# Designing a nanobody against an SCP2 domain

The target was an SCP2 sterol-binding domain-containing protein from Bacillota.

Target sequence: MATAEELREALEDFVFRYREEPRLKVMNRDWDRVLHVAPTDLPEGHFTLRVKDGDVFLEDGAPENPDMVLRATSDLLTDLFFGDISPTEPYMKGDLRIEASEEDTMRLDVITLMIWGE

Starting nanobody, numbered sequentially along the chain: QVQLQESGGGLVQAGGSLRLSCAASGRTFSIRLMGWFRQAPGTEREFVAAIEVRRLSAYYADSVKGRFTISIDKAKNTVYLQMNSLKPEDTAVYYCAANLNIWNVDTWDYWGQGTQVTVSS

Nothing here was measured experimentally; the structures and binding effects were all computational predictions.

## CDR3 and CDR2 contacts

The first design combined p.Ile102Val and p.Asp106Lys in CDR3. Ile102 had packed against target Pro87 and made a backbone hydrogen bond to target Asp109, while Asp106 had packed against and hydrogen-bonded to target Tyr91. From what the model said, the pair likely diminished binding greatly. No reliable pose emerged, and the shorter side chain and the charge reversal could not be judged separately.

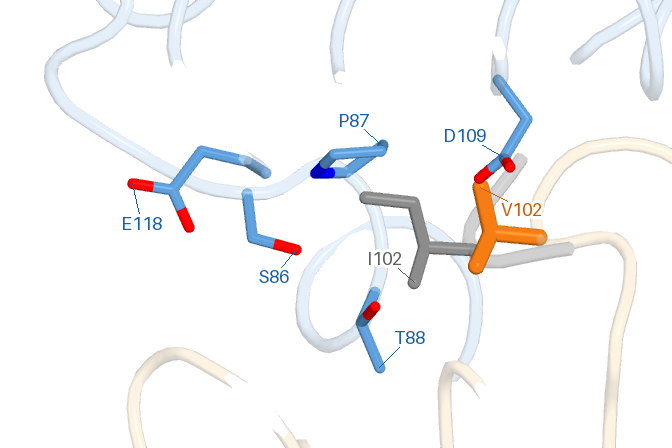
The p.Ile102Val variant is laid onto the parent's pose near target Pro87, Thr88 and Asp109, with the old side chain gray, the new one orange and target residues blue. Here and below, any dashes link polar atoms that lie close in one sampled model; the text follows the consensus of the predictions, so the two can differ.

Next came p.Glu52Asn in CDR2, where the glutamate had hydrogen-bonded to target Ser86 and Thr88. Think of this as a predicted downgrade to binding. The complex could not be modelled confidently, but a shorter, neutral amide may have been a poorer partner for those hydroxyls.

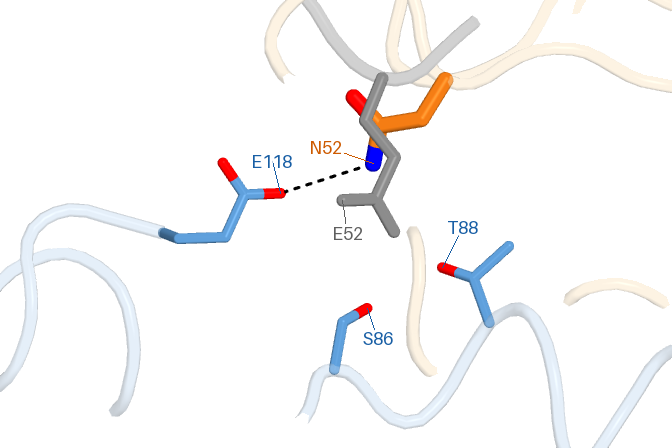
The p.Glu52Asn change is shown with target Ser86, Thr88 and Glu118.

The p.Val105Phe design altered a CDR3 residue resting against target Thr88, Tyr91 and Met92. Set against the parent sequence, its predicted binding was superior, and the change was kept. Phenylalanine touched the same residues, probably covering this largely hydrophobic patch more fully. The binder's Ile102 backbone gained a hydrogen bond to target Thr88, although its Glu52 lost one there and its Asn104 lost one to target Tyr91.

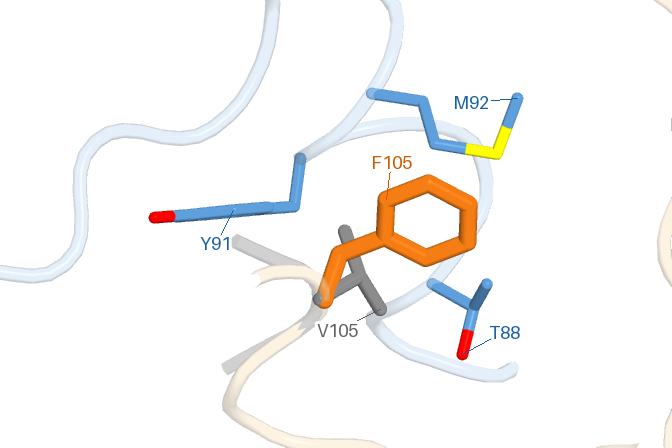
The p.Val105Phe change is shown with target Thr88, Tyr91 and Met92.

In CDR2, p.Arg54Gly removed a side chain that had lain against target Leu113 and Glu118. Introduced into the binder, it improved the computed affinity and joined the parent sequence. Glycine made no lasting target contact, so the contacts did not explain the gain; the loop may have benefited from less bulk or more backbone freedom.

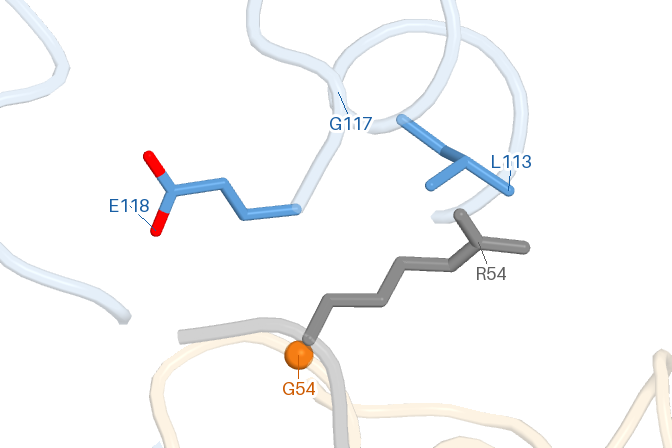
The p.Arg54Gly change is shown with target Leu113, Gly117 and Glu118.

## CDR1 and the neighboring CDR3 loop

The next design carried p.Leu33Glu in CDR1, where leucine had packed against target Thr88. The model suggested that it likely weakened binding a great deal. Glutamate kept that packing and added a hydrogen bond to Thr88. Elsewhere, the binder's Arg32 lost its bond to the target Glu118 backbone, Arg55 left target Ile85 and Ser86, and binder Lys65 approached the like-charged target Lys93. The new bond apparently could not offset the rearrangement in this setting.

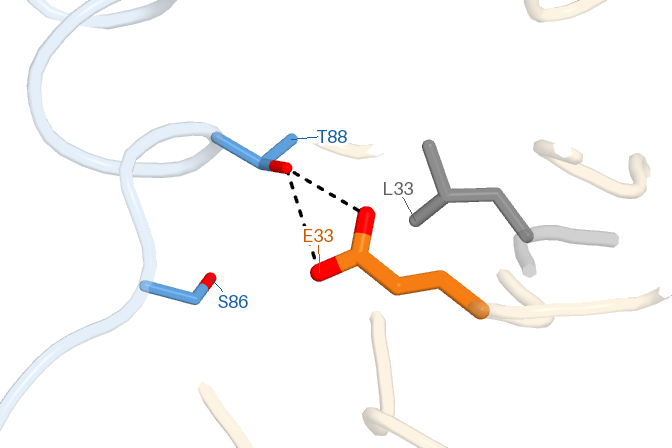
The p.Leu33Glu change is shown with target Ser86 and Thr88.

Another design paired p.Leu33Glu with p.Met34Leu, replacing both the leucine against target Thr88 and a methionine with no steady target contact. This amounted to a major predicted downgrade. Glu33 again bonded to Thr88 and Leu34 stayed off the target, while the binder's Arg32 and Arg55 lost their polar links to target Glu118. The second change evidently offered no rescue.

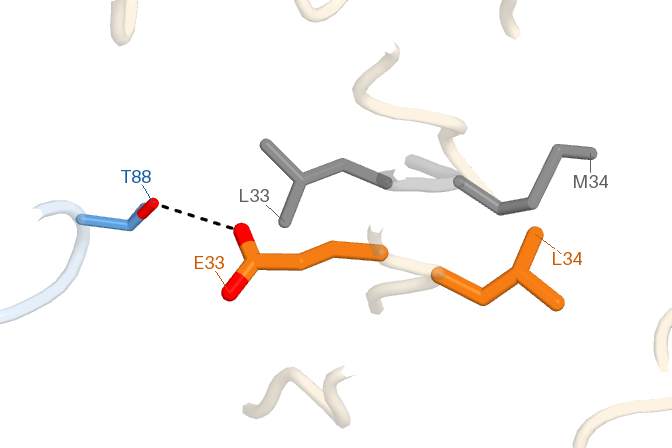
The p.Leu33Glu and p.Met34Leu changes are shown with target Thr88.

In CDR3, p.Asn99Leu replaced an asparagine that had no persistent contact with the target. Compared with the parent sequence, modelled binding was far inferior. Leucine made no steady contact either, but the binder's Ile102 lost its backbone bond to target Thr88, and Arg32 stopped packing on target Asp109. The effect was presumably indirect, through loop shape.

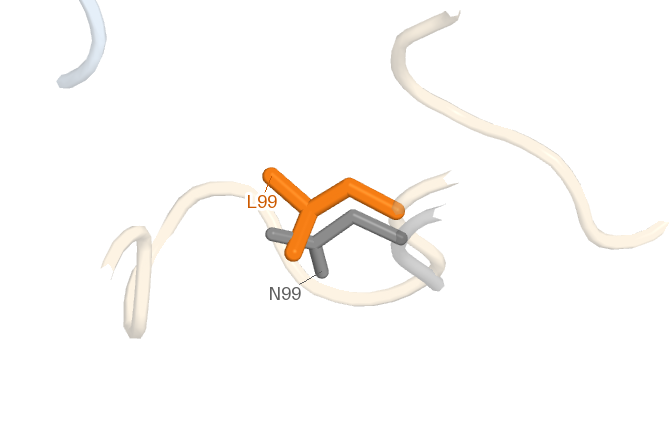
The p.Asn99Leu change is shown, with no target residue close enough to be drawn.

Two CDR3 changes, p.Asn101Tyr and p.Phe105Trp, came together. Asn101 had hydrogen-bonded to target Thr105 and touched Met106; Phe105 had covered target Thr88, Tyr91 and Met92. Predicted affinity was badly compromised. Tyr101 packed on target Met106 and Asp109 without the hydrogen bond, Trp105 no longer reached Thr88, and the binder's Asp106 lost its bond to target Tyr91. Either larger ring might have pushed the loop out of place.

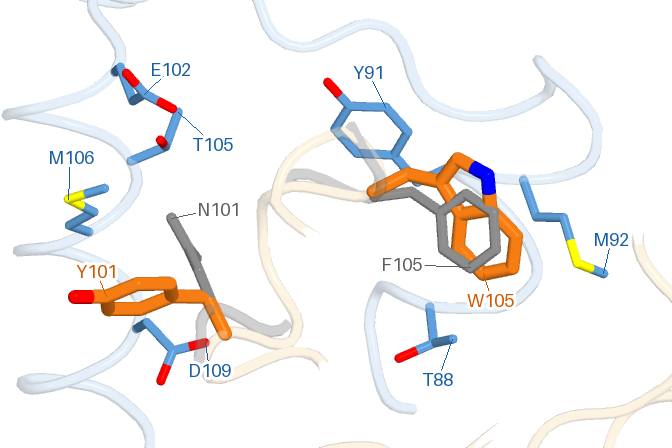
The p.Asn101Tyr and p.Phe105Trp changes are shown with target Thr88, Tyr91, Met92, Thr105, Met106 and Asp109.

Back in CDR1 came p.Arg32Ile. The arginine had formed a salt bridge with target Asp109, packed on it and Leu113, and bonded to the Glu118 backbone. According to the model, the change likely diminished binding severely. No dependable pose was found, consistent with this acidic part of the target favoring a long, positive hydrogen-bond donor over a short hydrocarbon.

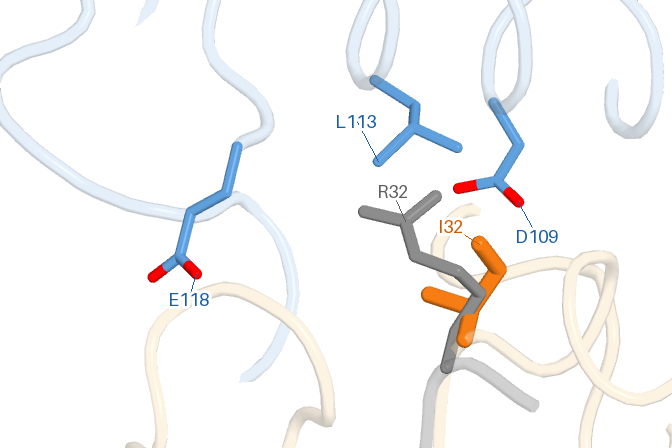
The p.Arg32Ile change is shown with target Asp109, Leu113 and Glu118.

## The target's Thr88, Tyr91 and Met92 patch

One design joined p.Tyr59Leu in CDR2 with p.Phe105Tyr. Tyr59 had spanned target Thr88, Glu89 and Met92, beside Phe105 on Thr88, Tyr91 and Met92. Think of the pair as a steep downgrade in expected binding. Tyr105 kept the packing and added hydrogen bonds to Thr88, but Leu59 reached only Met92. Losing the broad ring at 59 was a plausible cause, though neither change was tested alone.

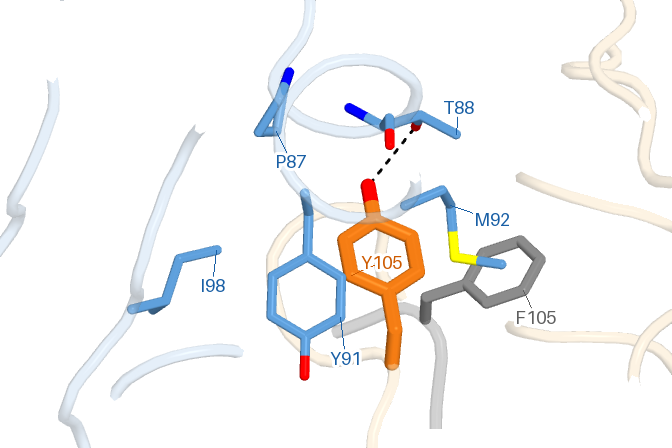
The p.Phe105Tyr change is shown with target Pro87, Thr88, Tyr91, Met92 and Ile98.

The following design used p.Asn101Leu and p.Phe105Ile, replacing the amide bonded to target Thr105 and the ring on the Tyr91 patch. Against the parent sequence, its computed binding proved much poorer. There was no trustworthy pose to inspect. Leucine could not supply the side-chain hydrogen bond and isoleucine offered less surface, so either might have contributed.

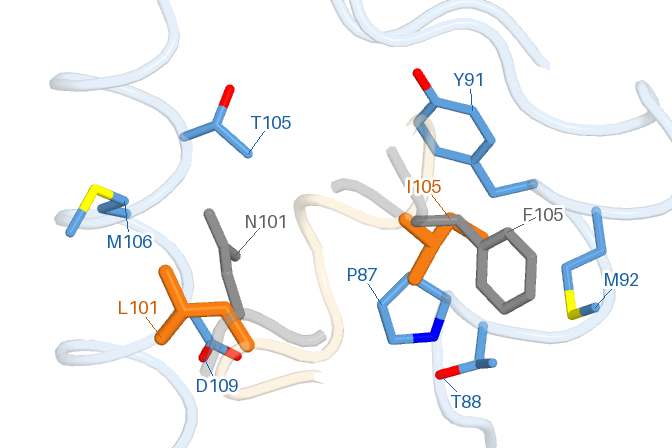
The p.Asn101Leu and p.Phe105Ile changes are shown with target Thr88, Tyr91, Met92, Thr105 and Met106.

Then p.Arg55Glu accompanied p.Phe105Leu. Besides the ring on the Tyr91 patch, this replaced a CDR2 arginine that had bonded to the target Gly83 backbone, packed along Ile85 and Ser86, and formed a salt bridge with Glu118. Predicted affinity fell sharply. Leu105 retained phenylalanine's partners, whereas Glu55 had no stable target contact. Repulsion from nearby target Asp84 and Glu118 was a reasonable but unproven explanation.

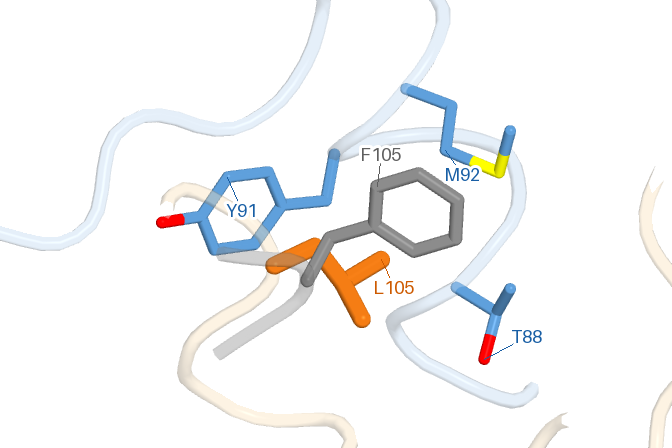
The p.Phe105Leu change from this pair is shown with target Thr88, Tyr91 and Met92.

In another design, p.Phe105Leu came with p.Leu100Ser, altering the same ring and a CDR3 leucine that only grazed target Met106 and Asp109. The model indicated that binding was likely diminished. Ser100 just brushed Asp109, and Leu105 still met target Thr88, Tyr91 and Met92, but the binder's Ile102 lost its bond to Thr88. Smaller side chains at either position may have loosened the fit.

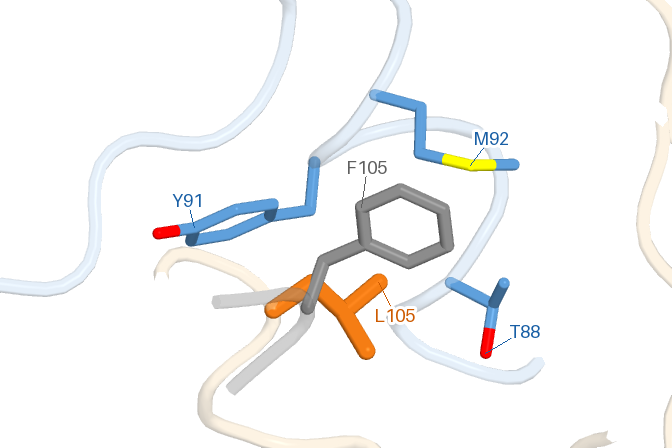
The p.Phe105Leu change is shown beside target Thr88, Tyr91 and Met92.

## Around target Thr88 and the preceding loop

A further design combined p.Leu33Glu and p.Asn99Leu, replacing the leucine against target Thr88 and the asparagine that stayed off the target. The pair was a predicted upgrade to binding and entered the parent sequence, although each change alone had been strongly unfavorable in the same background.

Glu33 hydrogen-bonded to Thr88, and Leu99 lightly touched it. The binder's Tyr59 gained a hydrogen bond to Thr88, Ile102 packed against it, and Asn101 packed on target Asp109. Some Arg32 and Arg55 contacts were lost, much as in the single variants, so those losses alone could not explain the earlier results. Together, the changes may have let the loops settle more closely around Thr88.

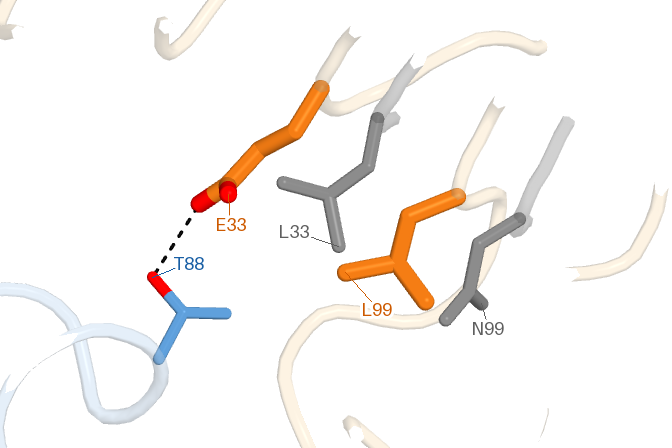
The p.Leu33Glu and p.Asn99Leu changes are shown together with target Thr88.

Next, p.Arg55Asn replaced an arginine that now hydrogen-bonded to the backbones of target Gly83 and Asp84. Set against the updated parent sequence, its predicted binding was far inferior. The model gave no confident placement. Asparagine, like glutamate earlier, probably lacked the reach and positive charge that suited this target loop.

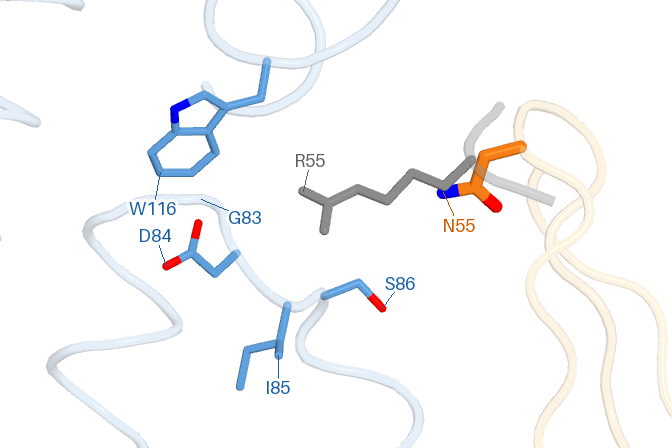
The p.Arg55Asn change is shown with target Gly83, Asp84, Ile85, Ser86 and Trp116.

With p.Phe105Arg, the ring covering target Thr88, Tyr91 and Met92 gave way to a charged chain. Modelled affinity was heavily compromised. Arginine touched the same residues, but the binder's Tyr59 lost its hydrogen bond to Thr88 and Ile102 lost its packing there. A flexible cation was probably a poor substitute for a flat, nonpolar ring on this patch.

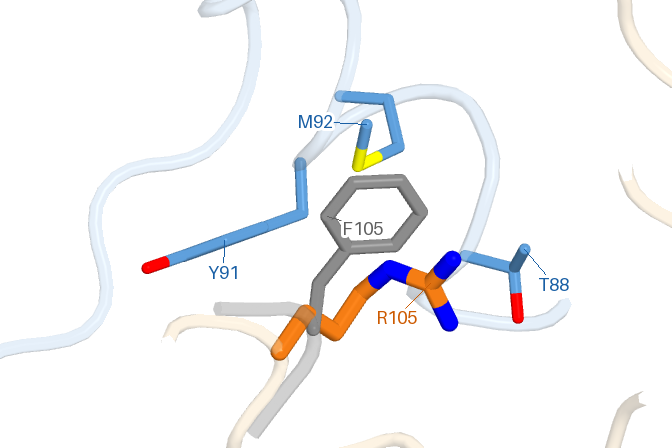
The p.Phe105Arg change is shown with target Thr88, Tyr91 and Met92.

## What the target wanted from a binder

The best design carried p.Leu33Glu, p.Arg54Gly, p.Asn99Leu and p.Val105Phe. It was predicted to bind far better than the starting nanobody, with a confidently modelled interface.

Final sequence: QVQLQESGGGLVQAGGSLRLSCAASGRTFSIREMGWFRQAPGTEREFVAAIEVGRLSAYYADSVKGRFTISIDKAKNTVYLQMNSLKPEDTAVYYCAALLNIWNFDTWDYWGQGTQVTVSS

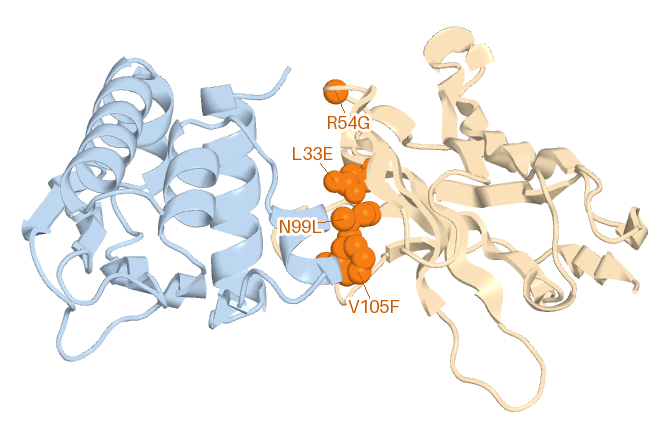
The final complex is shown with the target pale blue, the binder pale orange and the changed side chains as orange spheres.

The predictions favored aromatic cover on the target's Thr88 to Met92 stretch, supplied by binder Phe105 and Tyr59, with Phe47 alongside. They favored arginine at binder position 32 for target Asp109 and at 55 for the Gly83 and Asp84 backbone, plus glutamate at 52 for target Ser86. Glycine outperformed arginine at binder position 54, while Glu33 and Leu99 helped only as a pair.

The binder's Trp103 packed among target Leu70, Leu80, Pro87 and Leu108 and hydrogen-bonded to Thr112; it looked like an anchor but was never varied. Binder Asn101 and Asp106 bonded to target Thr105 and Tyr91, respectively, with Ile102 against Pro87, though these positions were only changed in combinations.

The predictions argued against replacing Arg32 or Arg55, swapping Glu52 for a shorter amide, putting a positive charge at 105, or introducing Glu33 or Leu99 without the other.